User: The target is a bacterial 4Fe-4S dicluster domain-containing protein.

Target sequence: MAAFKERPTDLQNHDYPKITIFSDWCKRCGICVAFCPKKVLAMDQDRKVYVQSRENCIACHMCELRCPDFAINVEEGRTISATGEKGA

Starting minibinder: SRLYRFLDFLREQGLPEEENARVVGKRARRLARELKRSGEGARRELDAFVDRLVDRMPKKPSPEVRARMRELMYAVYDQQ

Structure prediction before any mutation:
Amino acid sequence: MAAFKERPTDLQNHDYPKITIFSDWCKRCGICVAFCPKKVLAMDQDRKVYVQSRENCIACHMCELRCPDFAINVEEGRTISATGEKGA
Amino acid sequence: SRLYRFLDFLREQGLPEEENARVVGKRARRLARELKRSGEGARRELDAFVDRLVDRMPKKPSPEVRARMRELMYAVYDQQ
């Protein structure tokens, strides 16, 4: 049994981007879900947005840029910032 | 920086969460950079950004606060 495969849910400070949804600001429009190219985001029966497959996120920031209510944030993971350096 | 001055002012006006301020900051900087590249209509687009943000605030700012928000956002644009 391959029970020791690395699990996507071990995400606090590791390779996958961190996605935060601020429900107090979110109007449940679904724009972020519709424009996610990797289908990382989904809506439940109450139209609340949640992260269904964080491991598929490529940190393209489309959801941030398209949200009219400033209600979603994407922080890049270690894989994307493995070089460690961005211009000031 | 002018972006941080803008964000600090928003925080004083009732923007409660650090991560929400990060989203606002990313959007403001991105918008300012894009308007510098394209040129025309910058004032209208900057005003529209501030109006959208004001619409999301839990307490509606006074006209004086809104004017200050616009000034600070123009300063972000000028610095790009």

Reply: All structures and binding effects here come from computation, not measurement.

User: What does N20Q do? Binder N20, in helix 2, rests against target F22 and W25.

Reply: The candidate ranks about level with the parent and is not kept. Q20 touches the same rings, and binder V24 now meets W25. Either amide seems to fit.

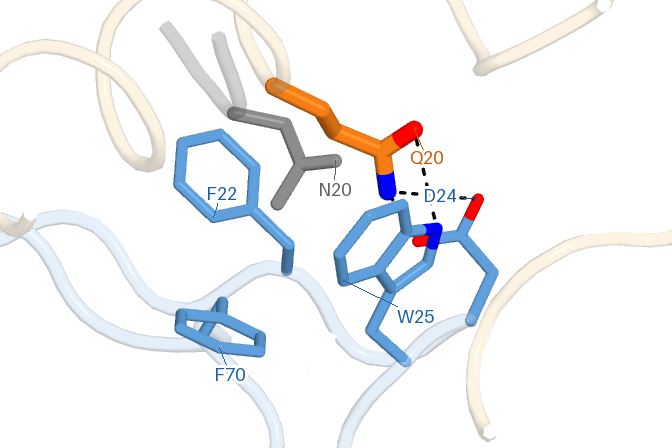
Binder change N20Q near target F22, W25 and F70, with the old side chain gray, the new one orange and target residues blue. Dashes in these pictures mark polar contacts in a single prediction; some don't hold up in repeat predictions, and the text doesn't count them.

User: And R22M/R27W? Binder R22 forms a salt bridge with target E75. Binder R27 hydrogen-bonds to the backbone of target E64 and C67 and touches E64, L65 and F70.

Reply: This is predicted to bind worse, and the model cannot place it reliably. Losing two positive, hydrogen-bonding side chains may be responsible, but their effects cannot be separated.

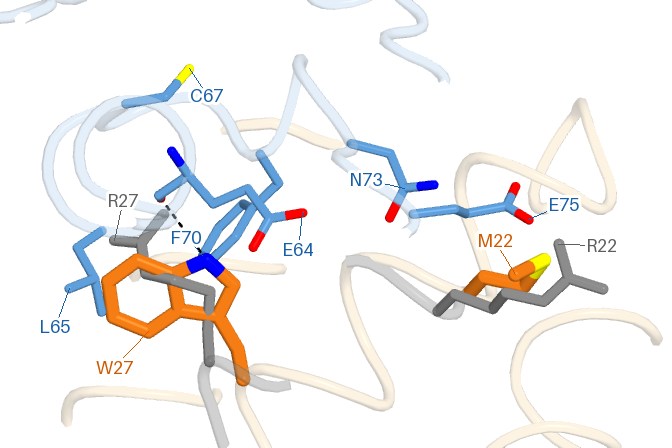
R22M/R27W near target E64, C67, F70 and E75.

User: What about N20Q/R27L, at the amide beside target W25 and that same backbone-binding arginine?

Reply: It ranks worse, with no dependable binding arrangement. Since N20Q alone is neutral, R27L is the likely cause: leucine's side chain cannot donate hydrogen bonds.

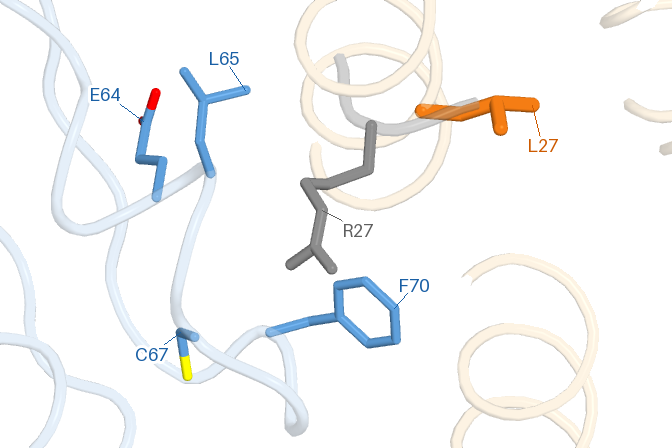
R27L near target E64, L65, C67 and F70.

User: How does R52Y fare? Binder R52, in helix 3, lies against target P68 and F70.

Reply: The predicted effect is negative, and the binder's placement becomes uncertain. A rigid ring may suit this spot less than a flexible, charged chain.

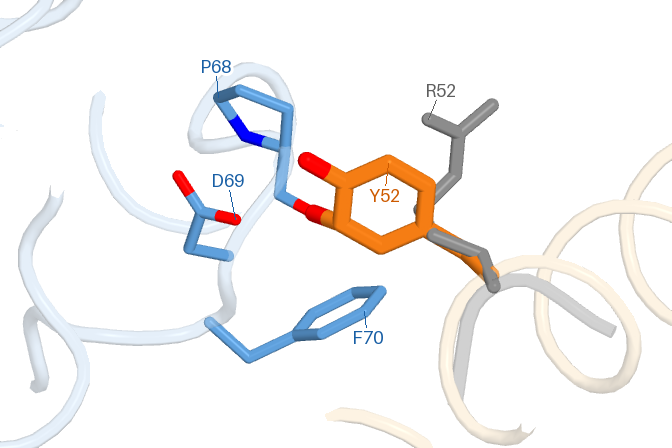
R52Y near target P68, D69 and F70.

User: What if R27K replaces the arginine that bonds to the backbone of target E64 and C67?

Reply: It is superior by the score and becomes the parent. Binder K27 hydrogen-bonds to the backbone of target E64, L65 and C67 and still touches F70. Lysine's compact charged tip probably fits among these carbonyls better than arginine's broad one.

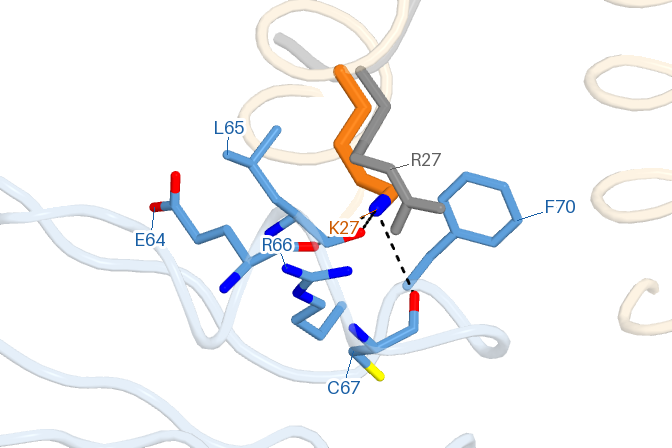
R27K near target E64, L65, C67 and F70.

User: What about K26R/R52F? Binder K26 pairs with target E64 and hydrogen-bonds to N73 and the V74 backbone. Binder R52 touches target P68.

Reply: This is far less likely to bind, by the model, and no reliable complex emerges. The ring at 52 echoes R52Y, though arginine could also disturb the bonds at 26.

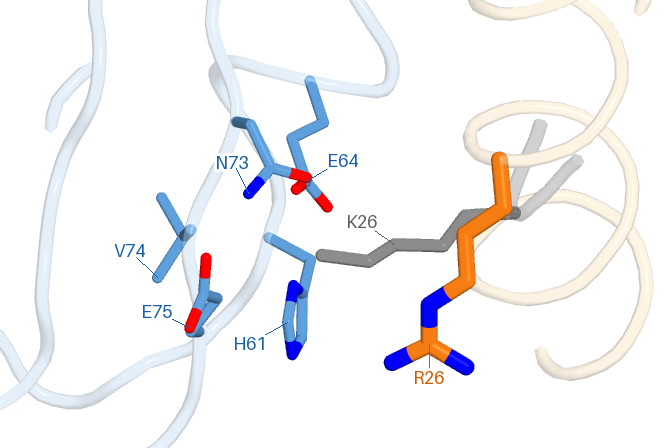
K26R near target E64, N73 and V74.

User: And K27R/R56Y? Binder K27 holds the target backbone, while binder R56 lies along target W25 and K27 and forms a salt bridge with D69.

Reply: It ranks far worse, and where it sits is unclear. It restores the less favored arginine at 27 and removes the charge facing D69, so both changes plausibly contribute.

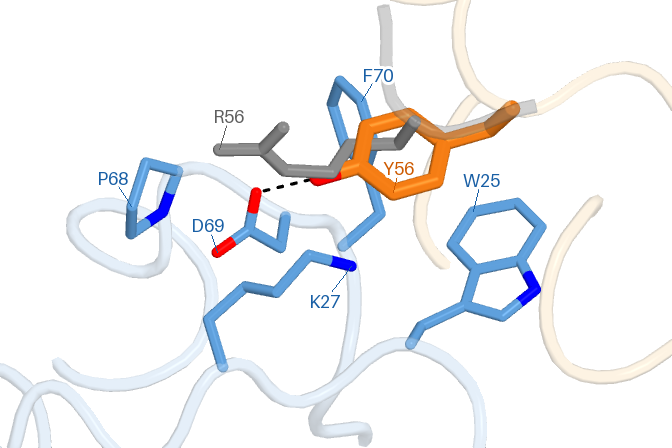
R56Y near target W25, K27 and D69.

User: How about P16V/N20Q? Binder P16, in a loop, only grazes target W25. Binder N20 touches F22 and W25 and hydrogen-bonds to the F70 backbone.

Reply: This is predicted to bind better, and both changes are kept. V16 settles against W25, while Q20 keeps both ring contacts and hydrogen-bonds to W25 instead of F70. N20Q was neutral in an earlier parent, hinting that valine matters, but the two may cooperate.

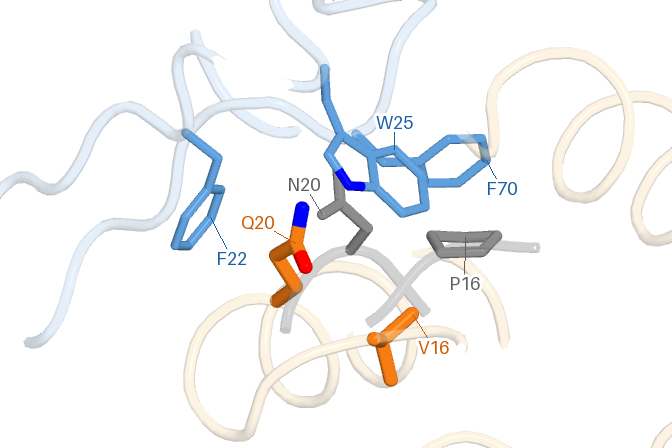
P16V/N20Q near target F22, W25 and F70.

User: What does P58F do? This binder loop proline touches target D24 and W25.

Reply: The candidate is inferior by the score. F58 makes no lasting contact with the target, so the ring apparently gives up proline's contacts without replacing them.

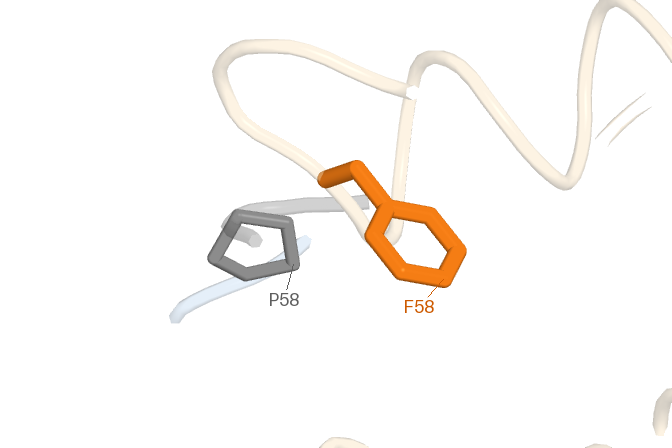
P58F, with the old binder laid onto the new pose and no target residue near enough to draw.

User: And K26H/R52L? Binder K26 bonds with target E64, N73 and V74, and binder R52 now leans on F70.

Reply: It ranks worse. L52 still touches F70, but H26 only meets L65. Losing lysine's salt bridge and hydrogen bonds is a plausible cause, though neither change is tested alone.

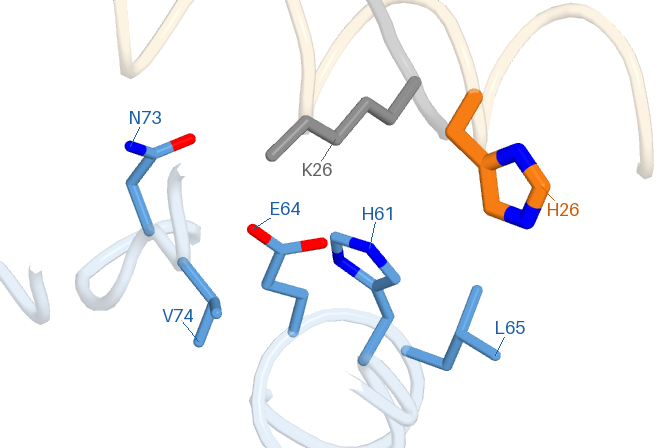
K26H near target E64, L65, N73 and V74.

User: What about R44E/M57F? Binder R44, in helix 3, has no stable target contact, and loop residue M57 touches target W25.

Reply: The predicted effect is positive, making this the parent. F57 stays on W25, which gains a contact with binder V24 and a backbone hydrogen bond with binder R56, but loses binder P58. Aromatic packing may help, although E44, still making no steady contact, could act through overall charge.

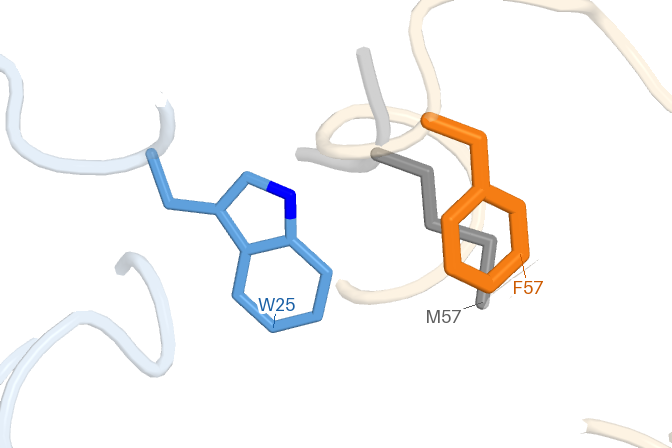
M57F beside target W25.

User: Does R30K matter? Binder R30, in helix 2, rests on target L65.

Reply: The ranking is essentially unchanged, so the parent stays. K30 also touches L65, suggesting that either carbon chain serves.

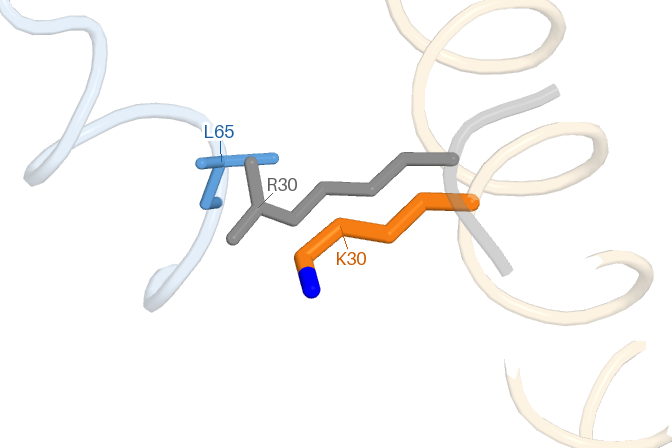
R30K beside target L65.

User: And R30F/P58K? Binder R30 touches target L65, while P58 has no persistent contact in this parent.

Reply: This is more likely to bind, by the model, and both changes carry forward. F30 covers L65, and K58 forms a salt bridge with target D24. A nonpolar ring suits leucine and a positive charge suits aspartate, so either could explain the gain.

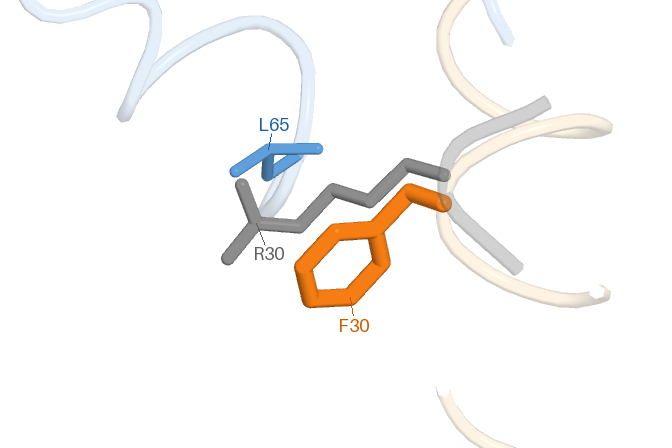
R30F beside target L65.

User: How does E19A/K27H fare? Binder E19, in helix 2, pairs with target K18, hydrogen-bonds to T20 and touches F22. Binder K27 bonds to the backbone of target E64, L65 and C67.

Reply: It is predicted to bind worse. A19 retains only the F22 contact, and H27 bonds only to the E64 backbone, while touching L65 and F70. Both lose polar interactions, so both may cost something.

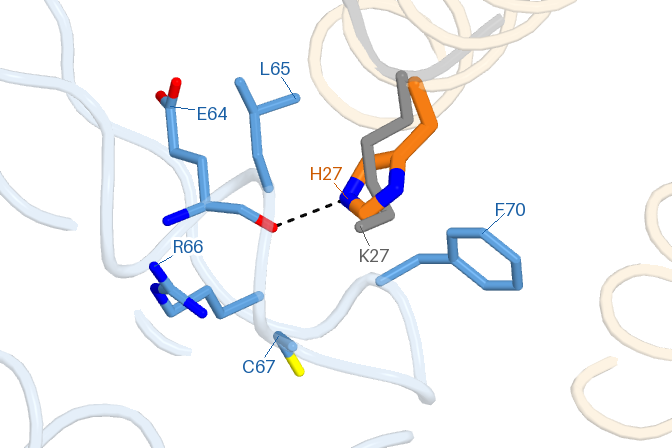
K27H near target E64, L65, C67 and F70.

User: What about E19K/F49Y? Binder E19 has its salt bridge to target K18, and F49, in helix 3, sits against target F70.

Reply: It is inferior by the score. K19 pairs with target E75 instead and loses the T20 hydrogen bond, while Y49 stays on F70. The new bridge may be a poor substitute, or the added hydroxyl may be unwelcome.

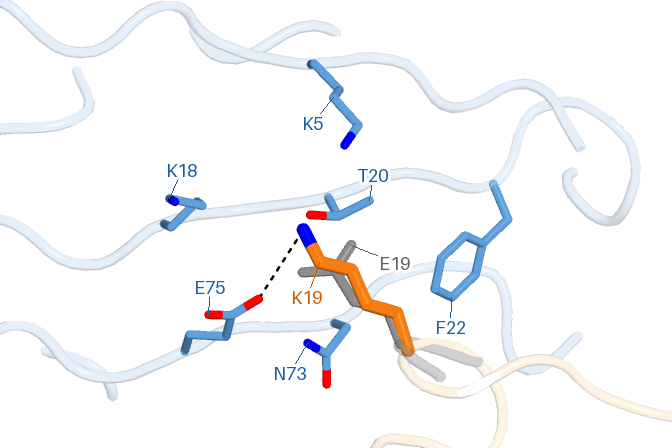
E19K near target K18, T20, F22 and E75.

User: And E19M/F57L? Binder E19 bonds to target K18 and T20, and F57 lies on target W25.

Reply: The predicted effect is strongly negative. M19 touches target T20, F22, N73 and E75 but makes no salt bridge or hydrogen bond, and L57 remains on W25 without a ring. Broader contact apparently cannot repay those losses, whichever matters more.

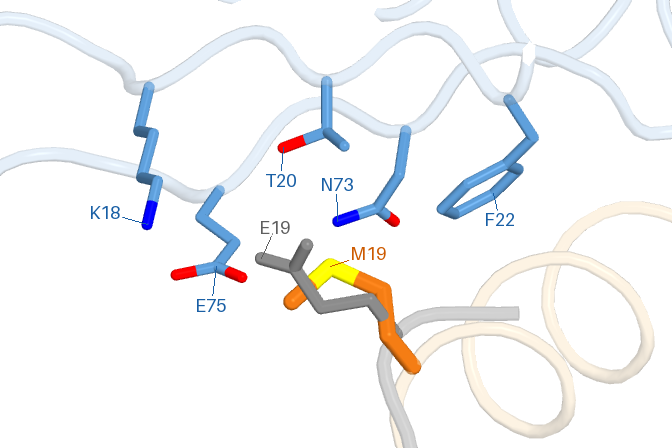
E19M near target K18, T20, F22, N73 and E75.

User: Which design is best overall?

Reply: The one carrying P16V/N20Q/R27K/R30F/R44E/M57F/P58K. It ranks far better than the start, and its modelled interface is confident.

Final sequence: SRLYRFLDFLREQGLVEEEQARVVGKKARFLARELKRSGEGAREELDAFVDRLVDRFKKKPSPEVRARMRELMYAVYDQQ

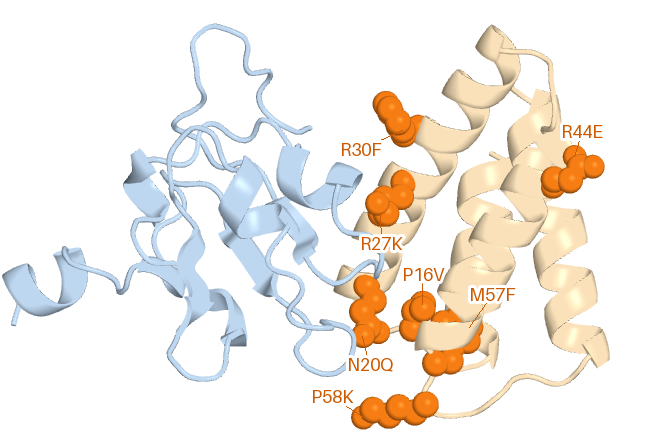
The whole final complex, with the target pale blue, the binder pale orange and side chains that differ from the start as orange spheres.

User: What does this target want from a binder?

Reply: The predictions favor nonpolar cover for two target rings: binder V16, V24, L53 and F57 on W25, assisted by Q20, and binder V23, F49 and L53 on F70. Binder F30 covers target L65.

Around these they favor well-placed charges. The clearest is lysine at binder 27, bonding to the backbone of target E64, L65 and C67. Others, supported mainly by paired changes, are binder E19 facing target K18 and T20, R22 facing E75, K26 facing E64, N73 and V74, R56 facing D69, and K58 facing D24.

They argue against rings at binder 52 and 58, and against bulky or nonpolar replacements at 27. Every candidate replacing binder E19, R22, K26 or R56 also ranks worse, though always alongside another change, so those charges are best kept.